# Changing a minibinder against a Spirosoma WYL domain-containing protein

The target is a WYL domain-containing protein from Spirosoma, possibly a single domain of it: MMENSTLQKSLFFTIESAILDQRVIQINVQGAWRTLEPYQLGLSRQGSRKLTLYGYCRDRACVSRTNSRWQFFEIDQISRIELTTYSFLPHVSYSEQADLLHPVFFWVPTSVKACK

The starting binder has 64 residues: PPSVAEQLLRRLIELNAERNPEQGRRVAAAHRREGGEEAFRESLAIYRSHYPEMVDFVERMFGN

The predicted pose of the binder on its target:
Amino acid sequence: MMENSTLQKSLFFTIESAILDQRVIQINVQGAWRTLEPYQLGLSRQGSRKLTLYGYCRDRACVSRTNSRWQFFEIDQISRIELTTYSFLPHVSYSEQADLLHPVFFWVPTSVKACK
Amino acid sequence: PPSVAEQLLRRLIELNAERNPEQGRRVAAAHRREGGEEAFRESLAIYRSHYPEMVDFVERMFGN
């Protein structure tokens, strides 16, 4: 329990860094590695309101049930995270106005001129 | 030294103020009226009213 809490905090800050720096990450979810562009971290809008990562999955095998590479990952399902050295620019299909999570703690902005 | 929860709340309020111009103006006004810690306390009160779920989550997850 305390190790799970420590992992959750570590994931929170690592994902924050990746979102704000627009870095590609790799996450292990239920034993499967996924390569992800992380866009938003926040609480799910429905259900138990779990801490949830919204991102764009780069793996060819990551097509969701909706035929979309945009995917949600509950943080408690992530067993490992690795930052990569690769960066990304926001996809044209990304919109921070979509209200996908509420509240949203960290997000990639849609304006390239708002980058610092 | 500020707690982890306090440090995170400062950062989250700063980021959220960019997204919500009305709340951002209120935070900026608090900073012009008050110095450091007082401005933060006022900003936190604003966000406790506006985004209680954000504040509650941080305090639950990272608070002592």
């Amino acid at each position: 329990m305390m190790e799970n809490s420590t992992l959750q905090k570590s994931l929170f800050f690592t994902i924050e860094s990746a979102i704000l720096d627009q870095r590609v990450i790799q996450i292990n979810v239920q034993g499967a590695w996924r390569t992800l562009e992380p866009y938003q971290l926040g609480l799910s809008r429905q259900g138990s309101r779990k801490l949830t990562l919204y991102g764009y999955c780069r793996d060819r095998a990551c097509v969701s049930r909706t035929n979309s590479r945009w995917q949600f990952f509950e943080i408690d399902q992530i067993s490992r995270i690795e930052l990569t050295t690769y960066s990304f620019l926001p996809h044209v299909s990304y919109s921070e106005q979509a209200d996908l999570l509420h509240p949203v703690f960290f997000w990639v902005p849609t304006s390239v001129k708002a980058c610092k | 030294p500020p707690s982890v929860a306090e440090q995170l709340l400062r950062r989250l309020i700063e980021l959220n103020a960019e997204r919500n111009p009305e709340q951002g103006r209120r935070v900026a006004a608090a900073h012009r009226r008050e110095g450091g810690e007082e401005a933060f306390r006022e900003s936190l009160a604003i966000y406790r009213s506006h985004y209680p779920e954000m504040v509650d989550f941080v305090e639950r997850m990272f608070g002592n």

The site on the target combines helical residues (Q8, K9, F12, F13, E16), strand residues (L43, L51, F105, F106, W107) and loop residues (R49, E96, P103, V104). The binder meets it with helices 1 and 4.

Structures and outcomes alike are computed rather than measured, so every verdict on binding is a prediction. Each candidate is compared with the parent sequence, the best design up to that point. Changes are always to the binder.

## Helix 2 and the two contact helices

The binder's A29, in helix 2, has no lasting contact with the target. What does A29->E do?

Result: The prediction is essentially unchanged, and the parent sequence stays. E29 is also out of contact. The binder's R19 gains a hydrogen bond to the backbone of target W107, with no evident benefit.

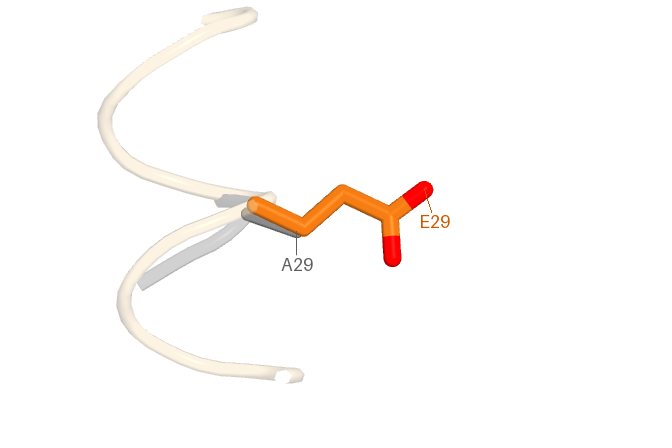
A29->E, with no target residue near enough to draw; close-ups show the old side chain in gray, the new one in orange and target residues in blue. Throughout, dashed lines are the polar contacts of just the one model drawn; the description keeps to bonds found in a majority of the models.

The binder's N16, in helix 1, only grazes target W107. How does N16->H fare?

Result: It is predicted to boost binding and becomes the parent sequence. H16 hydrogen-bonds to the backbone of target V104 and F105 and rests against W107. Histidine probably suits this spot because one ring supplies both polar nitrogens for the backbone and a flat face for the tryptophan.

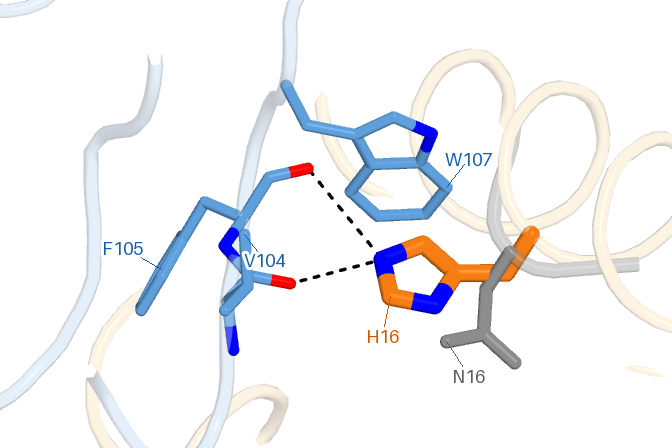
N16->H with target V104, F105 and W107.

In helix 4, the binder's M61 lies against target Q8 and K9. What follows from M61->L?

Result: The candidate is inferior by the score and is set aside. L61 touches the same two residues, so the contacts do not explain the drop. Unbranched, flexible methionine may simply fit better along these long side chains.

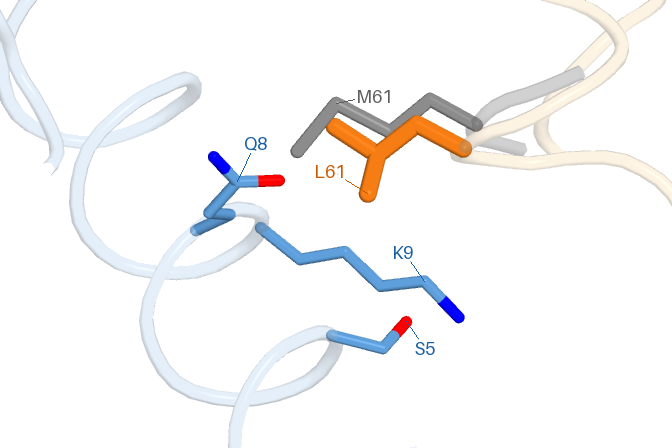
M61->L with target S5, Q8 and K9.

The binder's A29 remains out of contact in the parent sequence that carries H16. What does A29->E do in this setting?

Result: The two come out level in the prediction, so alanine stays. E29 again finds no partner on the target, and the position seems indifferent to this added charge.

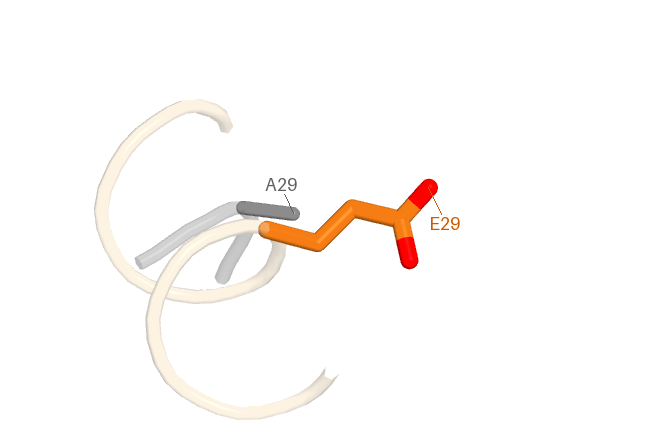
A29->E, with no target residue close enough to show.

The binder's Q23, also in helix 2, makes no steady contact with the target. How does Q23->L compare?

Result: This candidate is expected to be a stronger binder, and L23 is carried forward. Leucine does not engage the target either, so the contacts offer no explanation. It may steady the binder's own fold.

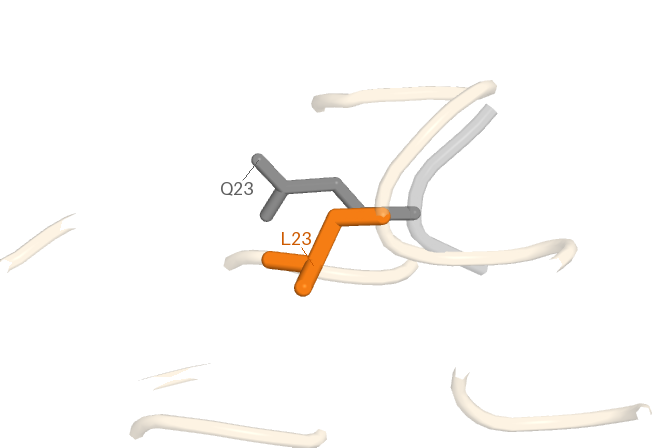
Q23->L, with no target residue within drawing range.

## Facing the target's aromatic residues

Near the start of helix 1, the binder's V4 rests on target F13. What happens with V4->G?

Result: By the model, binding is about as likely as before, and V4 is retained. Glycine loses the F13 contact, while the binder's R19 gains a hydrogen bond to the backbone of target W107 and touches P109. Either the valine contributes little or those gains offset its loss.

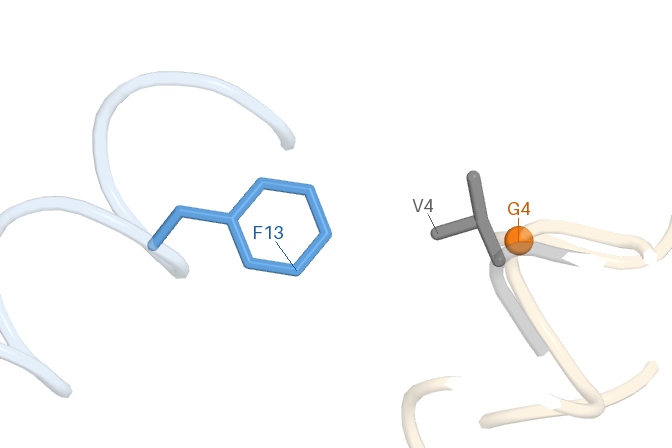
V4->G with target F13.

One turn along, the binder's L8 sits against target F12. What is the effect of L8->D?

Result: It is predicted to diminish binding sharply and is dropped. The model cannot place this binder with confidence, so its contacts are unknown. A likely cause is the cost of burying a short, charged side chain against a phenylalanine, with the acidic target E16 nearby.

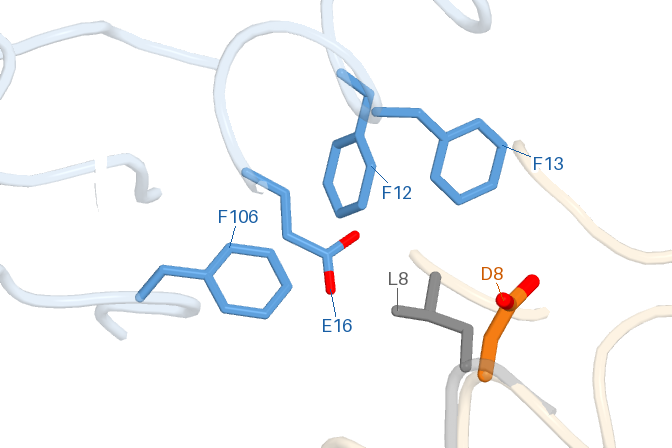
L8->D, overlaid on the parent sequence's pose, with target F12, F13, E16 and F106.

At the end of helix 4, the binder's F62 contacts target K9, F12 and F13. How does F62->L fare?

Result: The candidate comes out far behind in the prediction, and F62 stays. L62 keeps only K9, and the binder's M61 loses its hold on target Q8 and K9. Being hydrophobic is apparently not enough: the ring seems needed to reach both phenylalanines and seat the helix end.

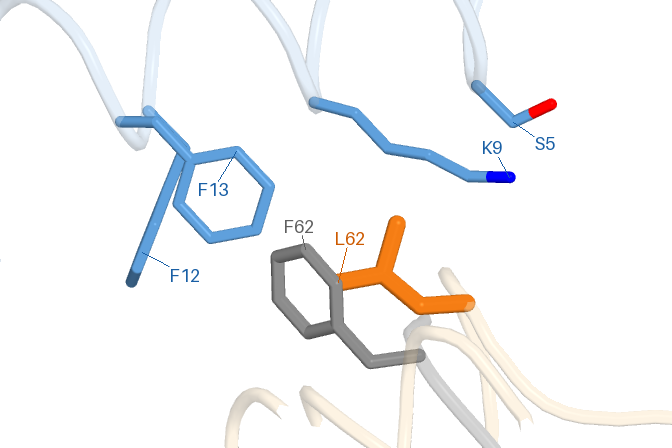
F62->L with target S5, K9, F12 and F13.

The binder's H16 bonds to the backbone of target V104 and F105 and touches W107. What does H16->N do now that L23 is present?

Result: The reversal is less likely to bind, by the model, so histidine remains. N16 touches W107 but makes neither backbone bond. This agrees with the earlier comparison and suggests that those bonds account for histidine's advantage.

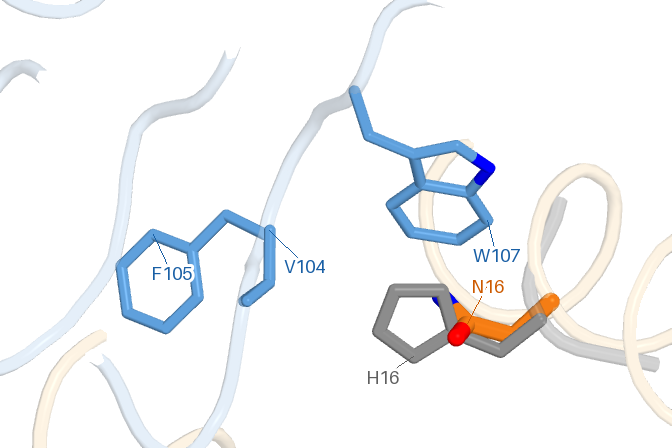
H16->N with target V104, F105 and W107.

The ring of the binder's F62 lies among target K9, F12 and F13. What happens when F62->Y adds a hydroxyl?

Result: The candidate is far inferior by the score and is discarded. No reliable bound arrangement emerges. Together with the leucine result, this suggests a close-fitting nonpolar niche, where a hydroxyl may lack room or a bonding partner.

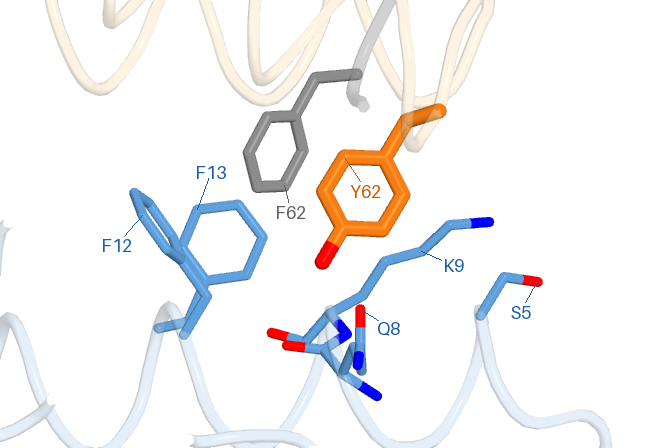
F62->Y with target S5, Q8, K9, F12 and F13.

## Opposite the target's E16

The binder's R11, in helix 1, forms a salt bridge with target E16. How does R11->Y compare?

Result: It is expected to be a much weaker binder, and the parent sequence stands. Y11 leans on target F106, but the salt bridge is gone and the binder's V4 loses contact with target F13. The new aromatic contact seems a poor exchange for the charge pair.

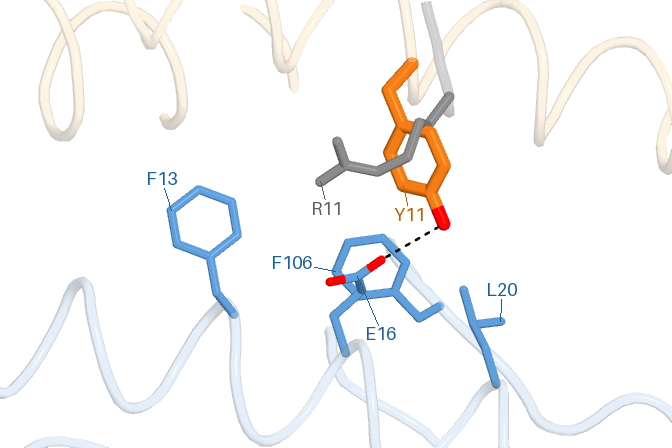
R11->Y with target F13, E16, L20 and F106.

With the same bridge between binder R11 and target E16 in place, what does R11->L do?

Result: This change is also predicted to diminish binding greatly and is not kept. L11 only brushes target E16 and F106. Neither neutral replacement can balance the glutamate, so arginine's positive charge and long reach probably matter here.

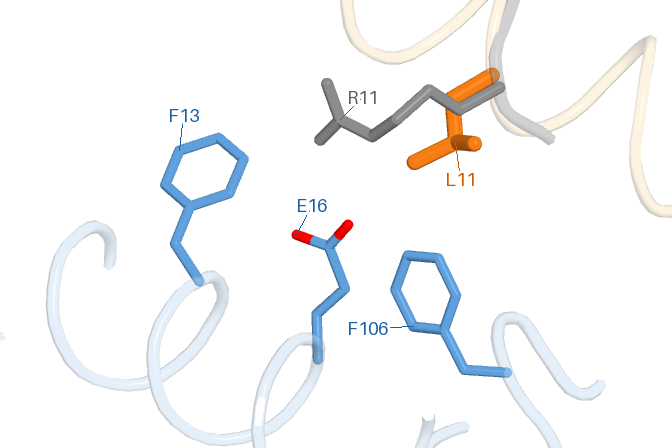
R11->L with target F13, E16 and F106.

## Along helix 4

The binder's F57 nestles among target F12, L43, L51 and F105. What follows from F57->G?

Result: The candidate is far less likely to bind, by the model, and F57 is retained. Its placement on the target is uncertain. Removing the ring presumably empties a hydrophobic pocket between the target's helix and strands, and glycine may also loosen helix 4.

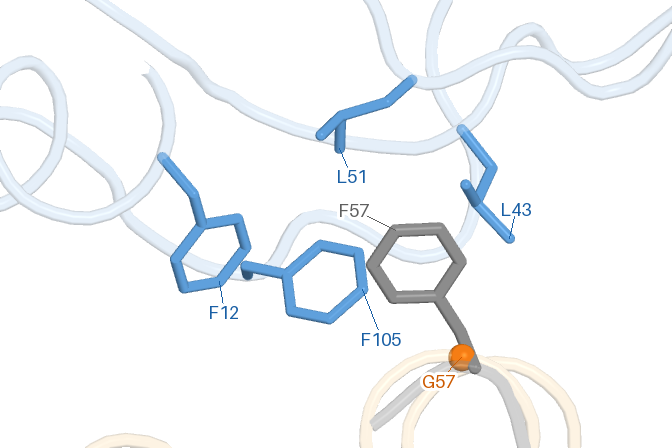
F57->G, overlaid on the parent sequence's pose, with target F12, L43, L51 and F105.

In the current parent sequence, the binder's E53 forms a salt bridge with target R49. How does E53->F fare?

Result: It comes out behind in the prediction, so glutamate stays. F53 lies against R49, and the binder's M61 gains a contact with target L51. A ring can pair with arginine, but here that seems worth less than an opposite charge.

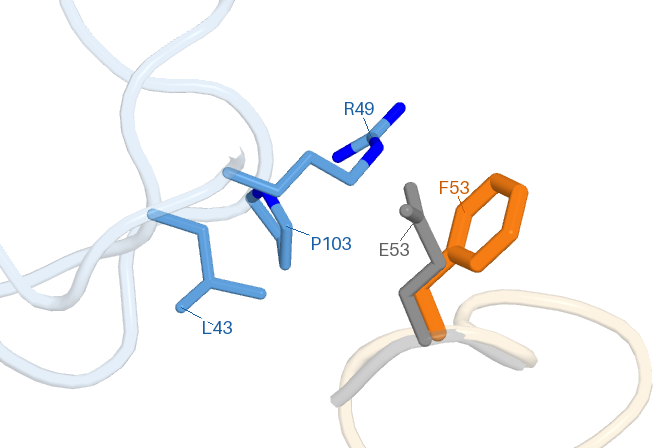
E53->F with target L43, R49 and P103.

The binder's F62 touches target K9 as well as F12 and F13. What is the effect of F62->R?

Result: The candidate is expected to be a far weaker binder and is set aside. The model finds no dependable way to seat it. Arginine would bring positive charge to two nonpolar rings and a lysine. With leucine and tyrosine also well behind, this spot appears to need phenylalanine's particular shape and nonpolar character.

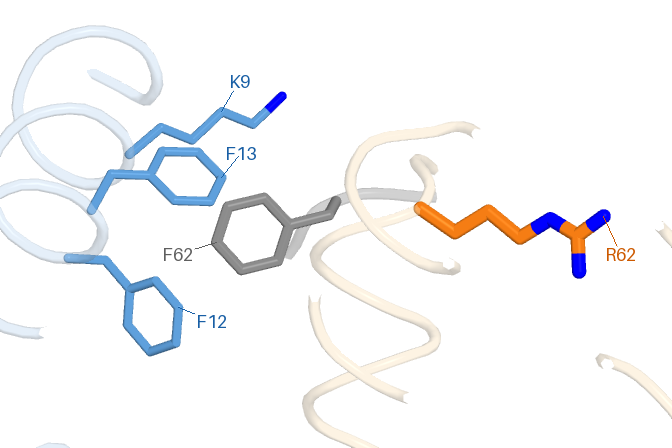
F62->R with target K9, F12 and F13.

## Helix 3 and the far end of helix 1

The binder's Y47, in helix 3, has no lasting contact with the target. What happens when Y47->F removes its hydroxyl?

Result: The change is predicted to boost binding greatly, and the candidate becomes the parent sequence. F47 is likewise out of contact, so the interface contacts do not account for the gain. Perhaps a wholly nonpolar ring fits better inside the binder and helps position helices 1 and 4.

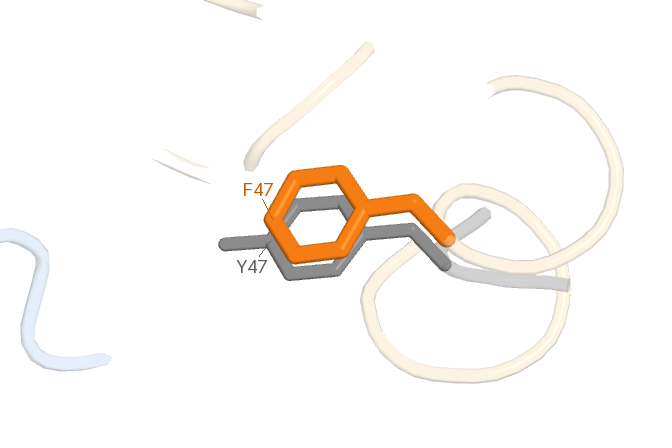
Y47->F, with no target residue near enough to draw.

The binder's E18, in helix 1, has no steady partner on the target. What does the charge reversal E18->R do?

Result: The candidate is about equal by the score, and E18 stays. R18 forms no steady contact either, which probably explains why the sign of the charge matters so little.

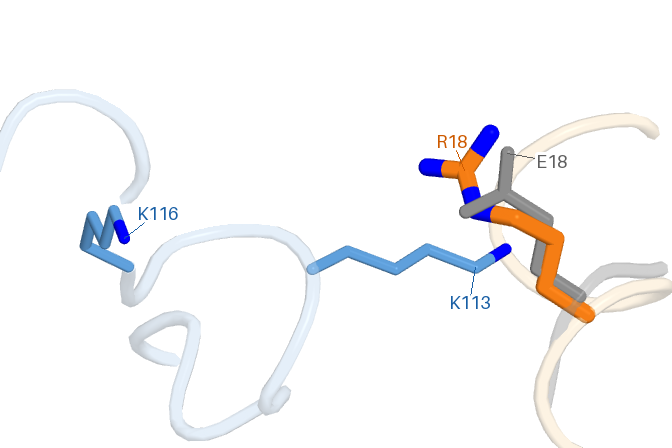
E18->R with target K113 and K116.

The binder's H16 touches target W107 and bonds to the backbone of V104 and F105. How does H16->L compare?

Result: It falls far behind in the prediction and is not adopted. No trustworthy bound structure is obtained. Leucine's side chain cannot form hydrogen bonds and may bury the target's backbone groups without a partner. That fits the smaller loss with asparagine, which is polar but misses those bonds.

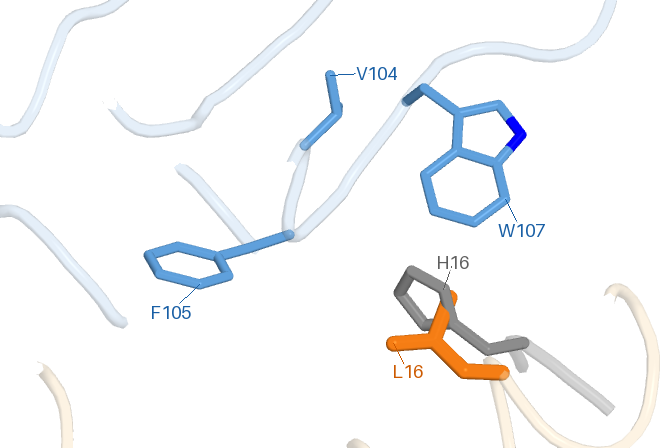
H16->L with target V104, F105 and W107.

## The whole interface

The best design carries N16->H + Q23->L + Y47->F: PPSVAEQLLRRLIELHAERNPELGRRVAAAHRREGGEEAFRESLAIFRSHYPEMVDFVERMFGN

It is far superior to the starting binder by the score, and its interface is predicted with confidence.

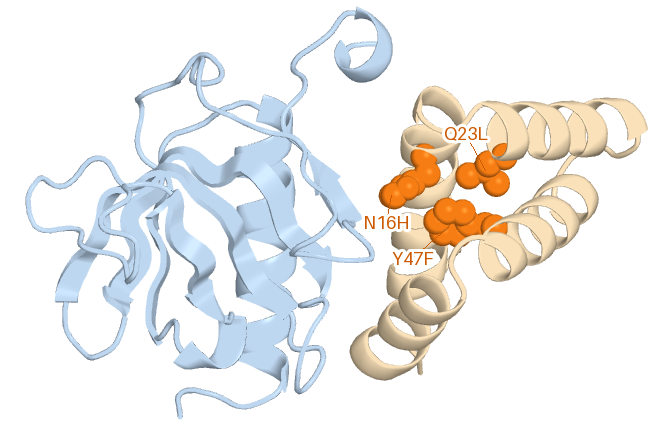
The final complex, with the target in pale blue, the binder in pale orange and side chains that differ from the start as orange spheres.

The predictions favor a hydrophobic center that covers the target's aromatic residues. Binder F57 fills the space among target F12, L43, L51 and F105, binder F62 meets target K9, F12 and F13, and binder L8 covers target F12. At binder position 61, methionine does better than leucine. Binder L12, L15 and M54 extend the nonpolar surface over target P103, F105 and F106, though they are untested.

Around that center, the predictions favor matched polar partners: binder R11 for target E16, binder E53 for target R49, and binder H16 for the backbone of target V104 and F105 beside W107. Binder R19, also untested, pairs with target E96 and touches W107. Away from the target, leucine at binder position 23 and especially phenylalanine at 47 are preferred, while positions 4, 18 and 29 tolerate the changes tried.

By these predictions, a binder should avoid putting charge against the target's phenylalanines, shrinking the side chain at 57 or 62, adding a hydroxyl at 62, or trading the polar partners at 11, 16 and 53 for hydrophobic bulk.